The target is a TIGR02444 family protein from Pseudoalteromonas.

Target sequence: MTSPNKTKTVDISAEGFWHFSCEEYAQNKYYSKGKQSFNLLELQNKFGKNVNICLLMLYLDKFQIKSNQEVLLKLIQTITHFDTTYLLPLRMLRKKLKSQYDDIELYKSIRSKLLDAELLMEKHQQSQLIVTLKNYSLTHNDLVDNLSFYLNFNEKLI

Starting nanobody, numbered sequentially along the chain: QVQLQESGGGLVQPGGSLRLSCAASGSIDIVFVQGWYRQTPGNQRELVATIFGNIPRPYADSLKGRFTISRENAENTVYLQMNSLKPEDTAIYYCKYIDLLEDDTLVDYWGQGTQVTVSS

Backbone model:
Amino acid sequence: MTSPNKTKTVDISAEGFWHFSCEEYAQNKYYSKGKQSFNLLELQNKFGKNVNICLLMLYLDKFQIKSNQEVLLKLIQTITHFDTTYLLPLRMLRKKLKSQYDDIELYKSIRSKLLDAELLMEKHQQSQLIVTLKNYSLTHNDLVDNLSFYLNFNEKLI
Amino acid sequence: QVQLQESGGGLVQPGGSLRLSCAASGSIDIVFVQGWYRQTPGNQRELVATIFGNIPRPYADSLKGRFTISRENAENTVYLQMNSLKPEDTAIYYCKYIDLLEDDTLVDYWGQGTQVTVSS
Repeated sequence: MTSPNKTKTVDISAEGFWHFSCEEYAQNKYYSKGKQSFNLLELQNKFGKNVNICLLMLYLDKFQIKSNQEVLLKLIQTITHFDTTYLLPLRMLRKKLKSQYDDIELYKSIRSKLLDAELLMEKHQQSQLIVTLKNYSLTHNDLVDNLSFYLNFNEKLI
Repeated sequence: QVQLQESGGGLVQPGGSLRLSCAASGSIDIVFVQGWYRQTPGNQRELVATIFGNIPRPYADSLKGRFTISRENAENTVYLQMNSLKPEDTAIYYCKYIDLLEDDTLVDYWGQGTQVTVSS
């Protein structure tokens, strides 16, 4: 019987992570936070969590790989500049366009193209997270809940 | 209000092919996800194939190379090409759209389903 505490090399890829993420979005699942449940966009919009980090935590849970505070801090650091500089402003632009001009045909086309660009930038962010993750050796653990660990993480430590 | 209508199901012999289609009507704010699911009696619906925005689509590994999802005409119609059909592909096939509203609310729309039966 092999040791339960052996470090396991993670064989994950940006392609596999993106595939998993698309499947999770297609199911539109709800995840526990305290006594309530929220979908991924609600975790982002109500609690300031990064959806790609949420998805990565779920992906690690699928493989029974346990994260830790050091790894999580680096993952957050990896995406913070890109989020604040590019993704968040793009999302706000997309949302503001609807609230200002509701019934033009061109608006629907523009918004769709903005969403497409946003999704490609999110896919790129997933690639950066995988690169960061691969710098660490992570432990297999039969009982993991990395998503809850992230959702309860105190961001003041950054 | 969005309504989805599947068509193209039916009875086919093992090794045969079917093409399912799903037409959407009504006002969609923005198409976030389009996909096909299937369900056998006593089981939950399982994802078959999906298109996420305009980004390359994922497939379940067991269906790789046999099922192809595609889209036409500004996201109004989505197709599932099913080749090399097996008896275990027998199920009700459902089309799903997820609309992304302005406030980032995701709204699921489901079709009524179309029966696919693979038997000799």

Every structure here, and every gain, loss or tie, is a computational estimate rather than a measurement.

## Mutant 1: D103E

The binder's Asp103, in CDR3, only grazes the target's Asn45. What does the longer acid of D103E do?

The mutant ranks worse than the starting design, which remains the reference. Glu103 forms salt bridges with the target's Arg94 and Arg111, but the binder's Asp104 loses Arg94 and Asn45. In this setting, the neighbouring acids may compete.

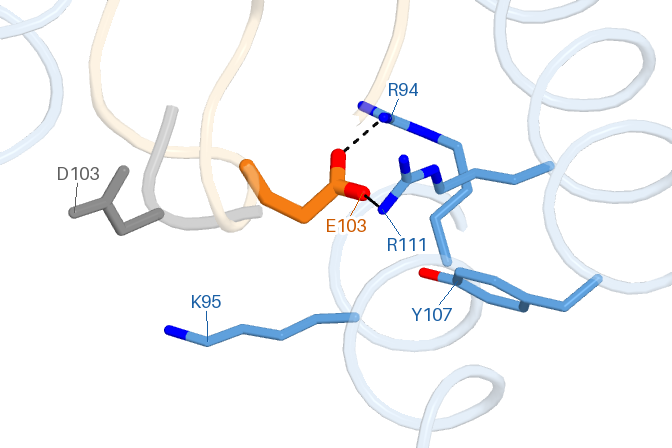
D103E near Arg94, Lys95 and Arg111, with the old side chain gray, the new one orange and target residues blue. Throughout, dashed lines are the polar contacts of just the one model drawn; the text goes by what most predictions agree on, which may be fewer bonds.

## Mutant 2: I55L and Y59F

In CDR2, Ile55 rests against the target's Trp18, Leu119 and Leu120, while Tyr59 skims His19 and Glu23. How do I55L and Y59F fare together?

The pair is predicted to be tolerated, and the reference stands. Leu55 keeps only Leu120, and Phe59 brushes His19, suggesting that neither isoleucine's exact fit nor tyrosine's hydroxyl is essential.

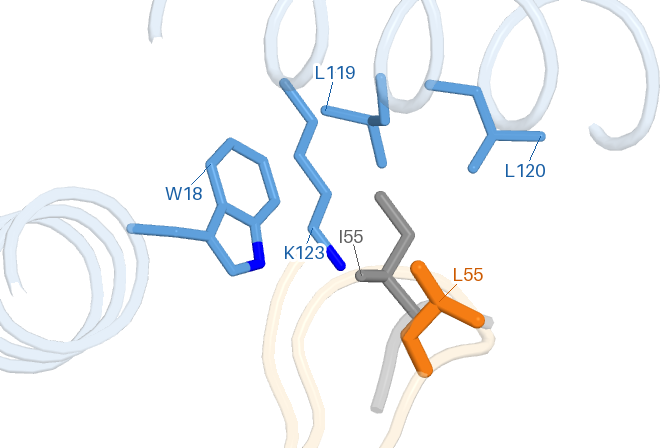
I55L beside the target's Trp18, Leu119 and Leu120.

## Mutant 3: I30L and I55V

Ile30, in CDR1, lies against the target's Arg111, Ser112 and Leu115. What happens when I30L accompanies I55V, which trims the side chain facing Trp18, Leu119 and Leu120?

This mutant is predicted to bind more tightly and becomes the reference. Leu30 keeps the same partners, Val55 has no consistent contact, and the binder's Phe32 gains Leu115. CDR1 may sit more snugly, though neither substitution can be credited alone.

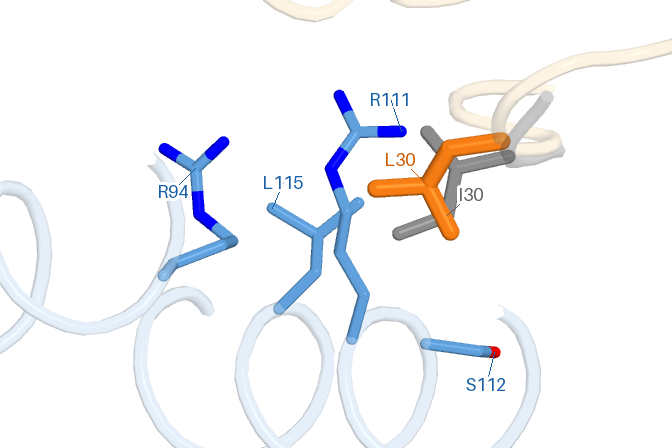
I30L with the target's Arg111, Ser112 and Leu115.

## Mutant 4: D104G

Asp104, in CDR3, hydrogen-bonds to the target's Asn45 and pairs with Arg94 and Lys95. What follows when D104G removes its side chain?

Predicted binding is far weaker, so the substitution is dropped. Gly104 merely grazes the target's Leu41. The acid probably anchors the loop to this basic patch, and glycine may also loosen the backbone.

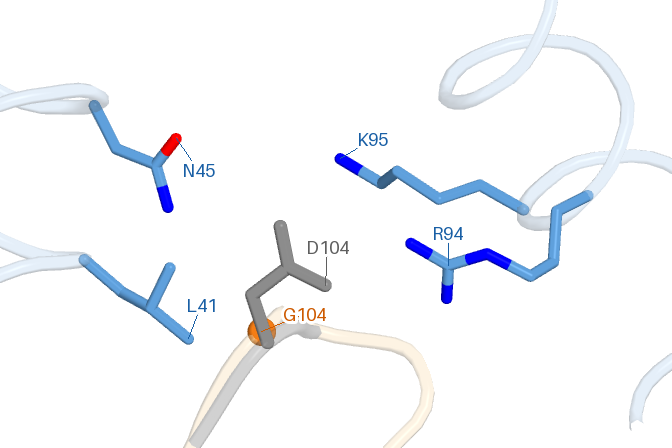
D104G near the target's Asn45, Arg94 and Lys95.

## Mutant 5: P58V and L101F

Pro58, in CDR2, lightly touches the target's His19, and the backbone of Leu101, in CDR3, hydrogen-bonds to Arg111. What do P58V and L101F bring?

They rank far worse and are discarded. Val58 reaches Trp18, His19 and Cys22, but Phe101 makes no lasting contact, and the binder's Asp104 loses Arg94. Giving up proline's rigidity, adding the bulky ring, or both could be responsible.

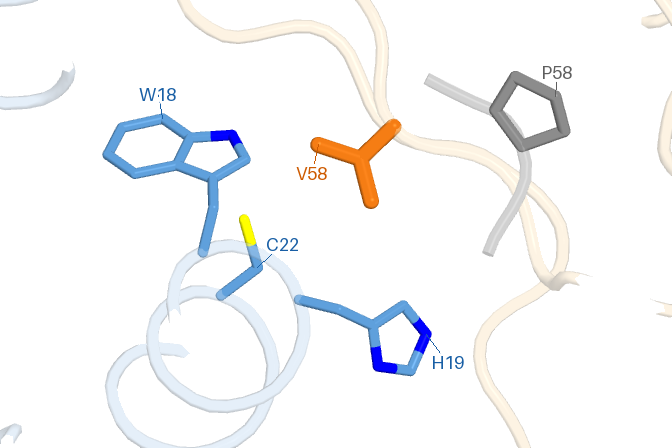
P58V near the target's Trp18, His19 and Cys22, with the old binder laid onto the new pose.

## Mutant 6: P58Y

P58Y alone replaces the proline that skims the target's His19. How does an aromatic ring do here?

It is predicted to be damaging, leaving the reference unchanged. Tyr58 settles against His19 and Glu23, while the binder's Phe52 loses Trp18 and Leu119. The substitution seems to shift CDR2 at the expense of hydrophobic packing.

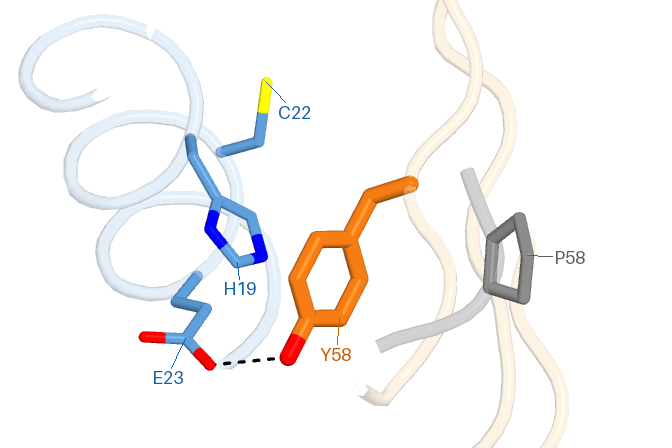
P58Y near the target's His19, Cys22 and Glu23, with the old binder laid onto the new pose.

## Mutant 7: L30Q, N54V and L101K

Leu30 contacts the target's Arg111, Ser112 and Leu115, Asn54 in CDR2 hydrogen-bonds to Asp116, and Leu101's backbone bonds to Arg111. How do L30Q, N54V and L101K add up?

The ranking hardly moves, and the reference stays. Gln30 hydrogen-bonds to Arg111, Val54 holds Asp116 through its backbone, and Lys101 finds no stable partner. Gains and losses may cancel.

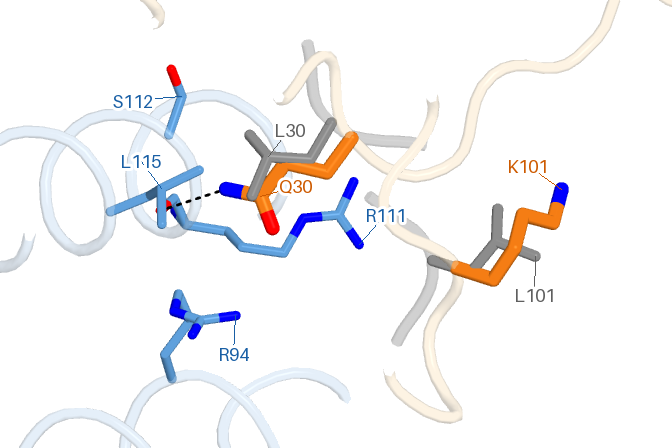
L30Q and L101K around the target's Arg111, Ser112 and Leu115.

## Mutant 8: F52L

Phe52, in CDR2, sits among the target's Trp18, Cys22, Tyr25 and Leu119. What is the effect of the smaller side chain of F52L?

The substitution is predicted to be advantageous and enters the reference. Leu52 keeps all four partners, the binder's Thr50 reaches Cys22, and its Asn54 adds a backbone hydrogen bond to Asp116. Leucine plausibly lets CDR2 settle closer, outweighing two lost CDR3 backbone bonds to Arg111.

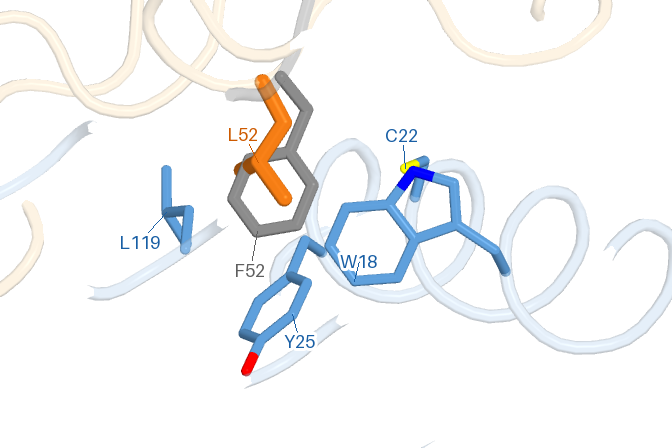
F52L among the target's Trp18, Cys22, Tyr25 and Leu119.

## Mutant 9: P58Y and D103E

Pro58 now rests on the target's Cys22, and Asp103 has no regular partner. How do P58Y and D103E behave in this setting?

Together they rank worse, and neither is kept. Tyr58 again meets His19 and Glu23, and Glu103 pairs with Lys95, but the binder's Val55 and Leu100 lose Leu119 and Leu115, respectively. The new contacts apparently fail to repay that packing.

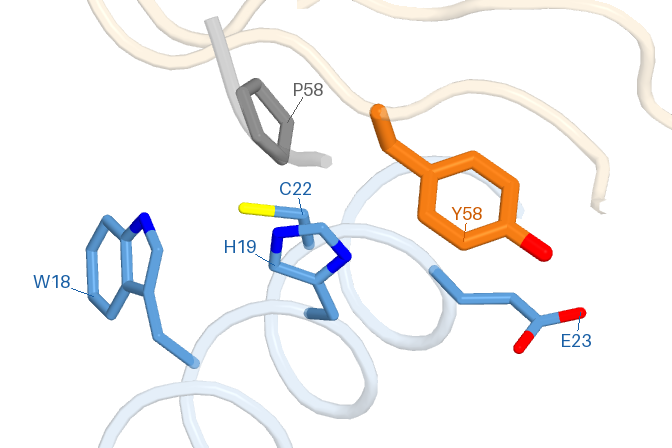
P58Y beside the target's His19, Cys22 and Glu23.

## Mutant 10: P58F and D104S

P58F replaces the proline on the target's Cys22, and D104S the acid that engages Asn45, Arg94 and Lys95. Where does this mutant land?

It ranks far worse and is set aside. Its placement on the target is too uncertain for contacts to be read. The result fits the earlier costs of a ring at 58 and a missing acid at 104, without separating them.

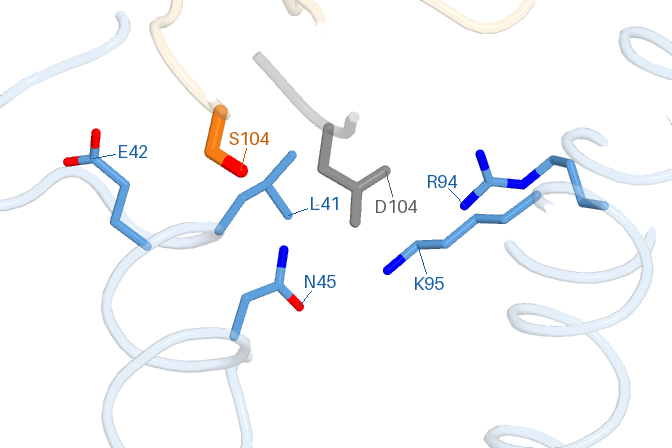
D104S near the target's Asn45, Arg94 and Lys95, with the mutant laid onto the earlier design's pose.

## Mutant 11: N54S

Asn54 hydrogen-bonds to the target's Asp116 through both backbone and side chain. What changes with N54S?

Predicted binding is about the same, so the reference holds. Ser54 preserves both bonds, although the binder's Val55 slips off Leu119 and Leu120. Since valine also appeared in a neutral mutant, the backbone bond may matter more than the side chain.

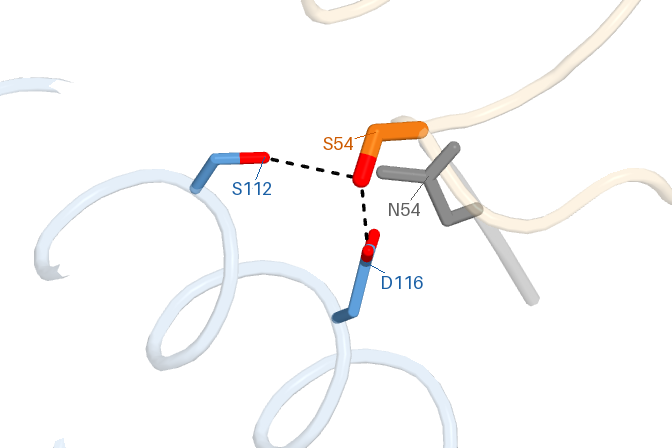
N54S with the target's Ser112 and Asp116.

## Mutant 12: P56A, L101I and D103E

Pro56, in CDR2, and Asp103 lack consistent contacts, while Leu101 just brushes the target's Arg111. What comes of combining P56A, L101I and D103E?

The mutant ranks better, and all three substitutions join the reference. Ala56 touches Cys22, Ile101 stays marginal, Glu103 bridges Arg94 and Arg111, and the binder's Leu100 regains its backbone bond to Arg111. D103E ranked worse in two earlier mutants, so any benefit from it probably depends on its surroundings.

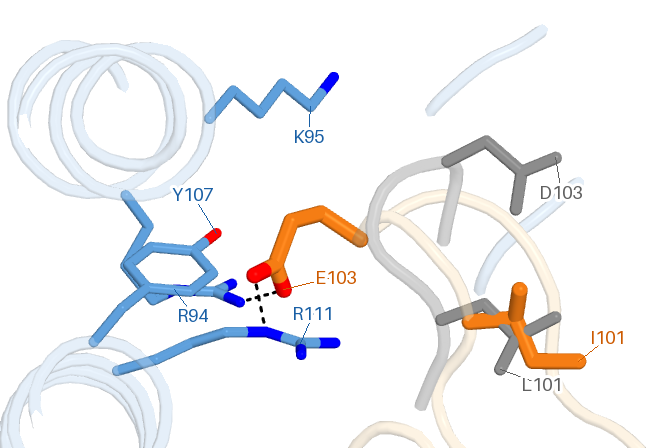
D103E and L101I near the target's Arg94, Lys95 and Arg111.

## Mutant 13: I28L, F32L and T105I

In CDR1, Ile28's backbone bonds to the target's Lys108, and Phe32 lies against Tyr25 and Leu119. Thr105, in CDR3, skims Leu41. How does the target receive I28L, F32L and T105I?

Weaker binding is predicted, and the reference is retained. Leu28 loses the hydrogen bond, Leu32 trades Tyr25 for Leu115, and Ile105 has no steady partner. Losing the aromatic pairing may contribute, but its share is unknown.

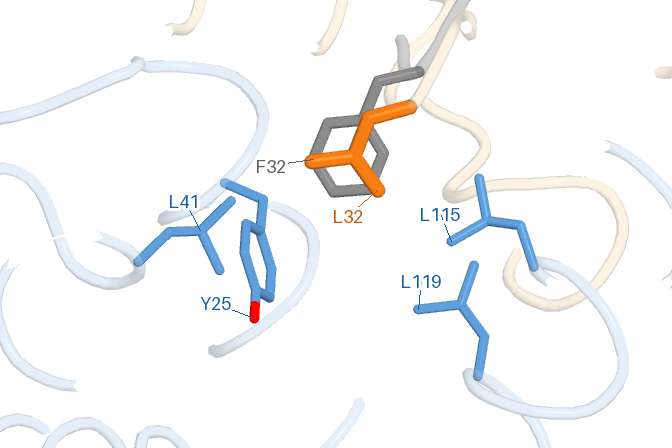
F32L among the target's Tyr25, Leu115 and Leu119.

## Mutant 14: P58Y, L100R and V107E

Pro58 contacts the target's Cys22 and Glu23. In CDR3, Leu100 touches Leu115 and bonds to Arg111 through its backbone, while Val107 makes no regular contact. What results from P58Y, L100R and V107E?

The combination is predicted to be damaging and is not adopted. Tyr58 hydrogen-bonds to Glu23 and Glu107 remains unengaged, while Arg100 leaves Leu115 and approaches the target's Arg94. Charge repulsion may add to the cost already seen for tyrosine.

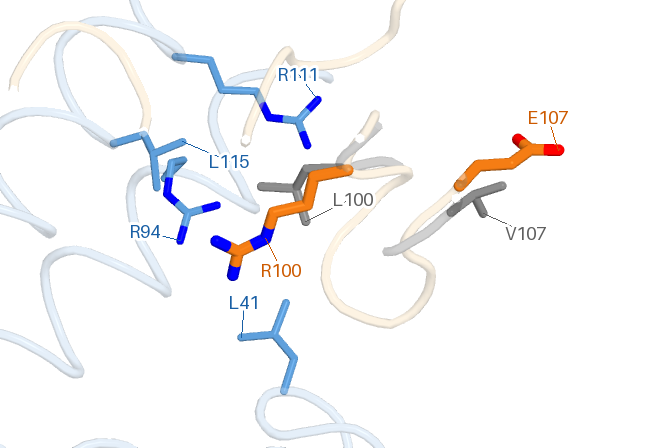
L100R and V107E, shown with the target's Leu41, Arg94, Arg111 and Leu115.

## Mutant 15: I28Y, F32W and A56Y

Ile28 bonds to the target's Lys108, Phe32 contacts Tyr25 and Leu119, and Ala56 touches Cys22. What do the larger side chains of I28Y, F32W and A56Y do?

This mutant ranks worse, so the reference stays. Trp32 adds Leu115, and Tyr56 reaches Trp18, Leu119 and Lys123, yet Tyr28 loses the backbone bond and the binder's Glu103 loses Arg111. The extra bulk may push the loops out of position.

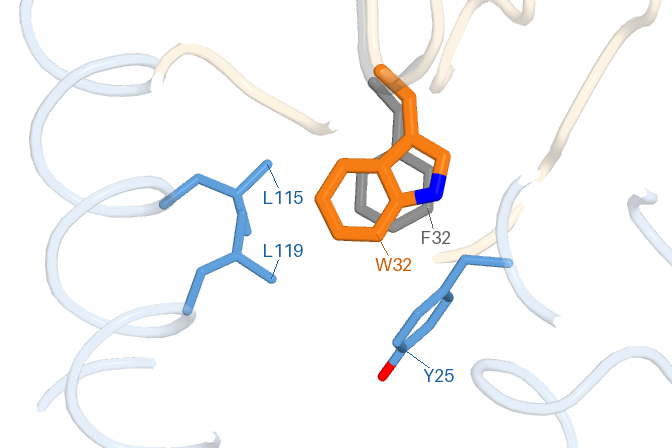
F32W among the target's Tyr25, Leu115 and Leu119.

## What this target wants

The best design is mutant 12, carrying I30L, F52L, I55V, P56A, L101I and D103E. It ranks far better than the start, with a confidently predicted interface.

Final sequence: QVQLQESGGGLVQPGGSLRLSCAASGSIDLVFVQGWYRQTPGNQRELVATILGNVARPYADSLKGRFTISRENAENTVYLQMNSLKPEDTAIYYCKYIDLIEEDTLVDYWGQGTQVTVSS

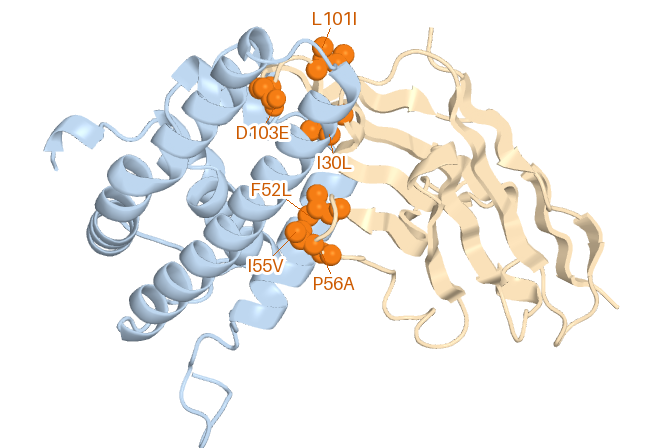
The final complex, with the target pale blue, the binder pale orange and side chains that differ from the start as orange spheres.

The predictions favor moderately sized hydrophobic side chains on the target's Cys22, Tyr25, Leu115 and Leu119. Leucine at binder position 52 has the most direct support. Leu30, Phe32, Val55, Ala56 and Leu100 complete the packing, with evidence only from combined substitutions. Position 54 accepts asparagine or serine opposite Asp116.

Facing the target's basic Arg94, Lys95, Lys98 and Arg111, the predictions favor acids, above all the binder's Asp104. Asp29 and Glu102 also form salt bridges but were never varied, and the value of Glu103 appears to depend on context.

The models argue against removing the acid at 104 or replacing Pro58, especially with an aromatic ring. More tentatively, they disfavor a positive charge at 100 and several bulky additions at once. New contacts often accompany a worse ranking when established ones are lost elsewhere.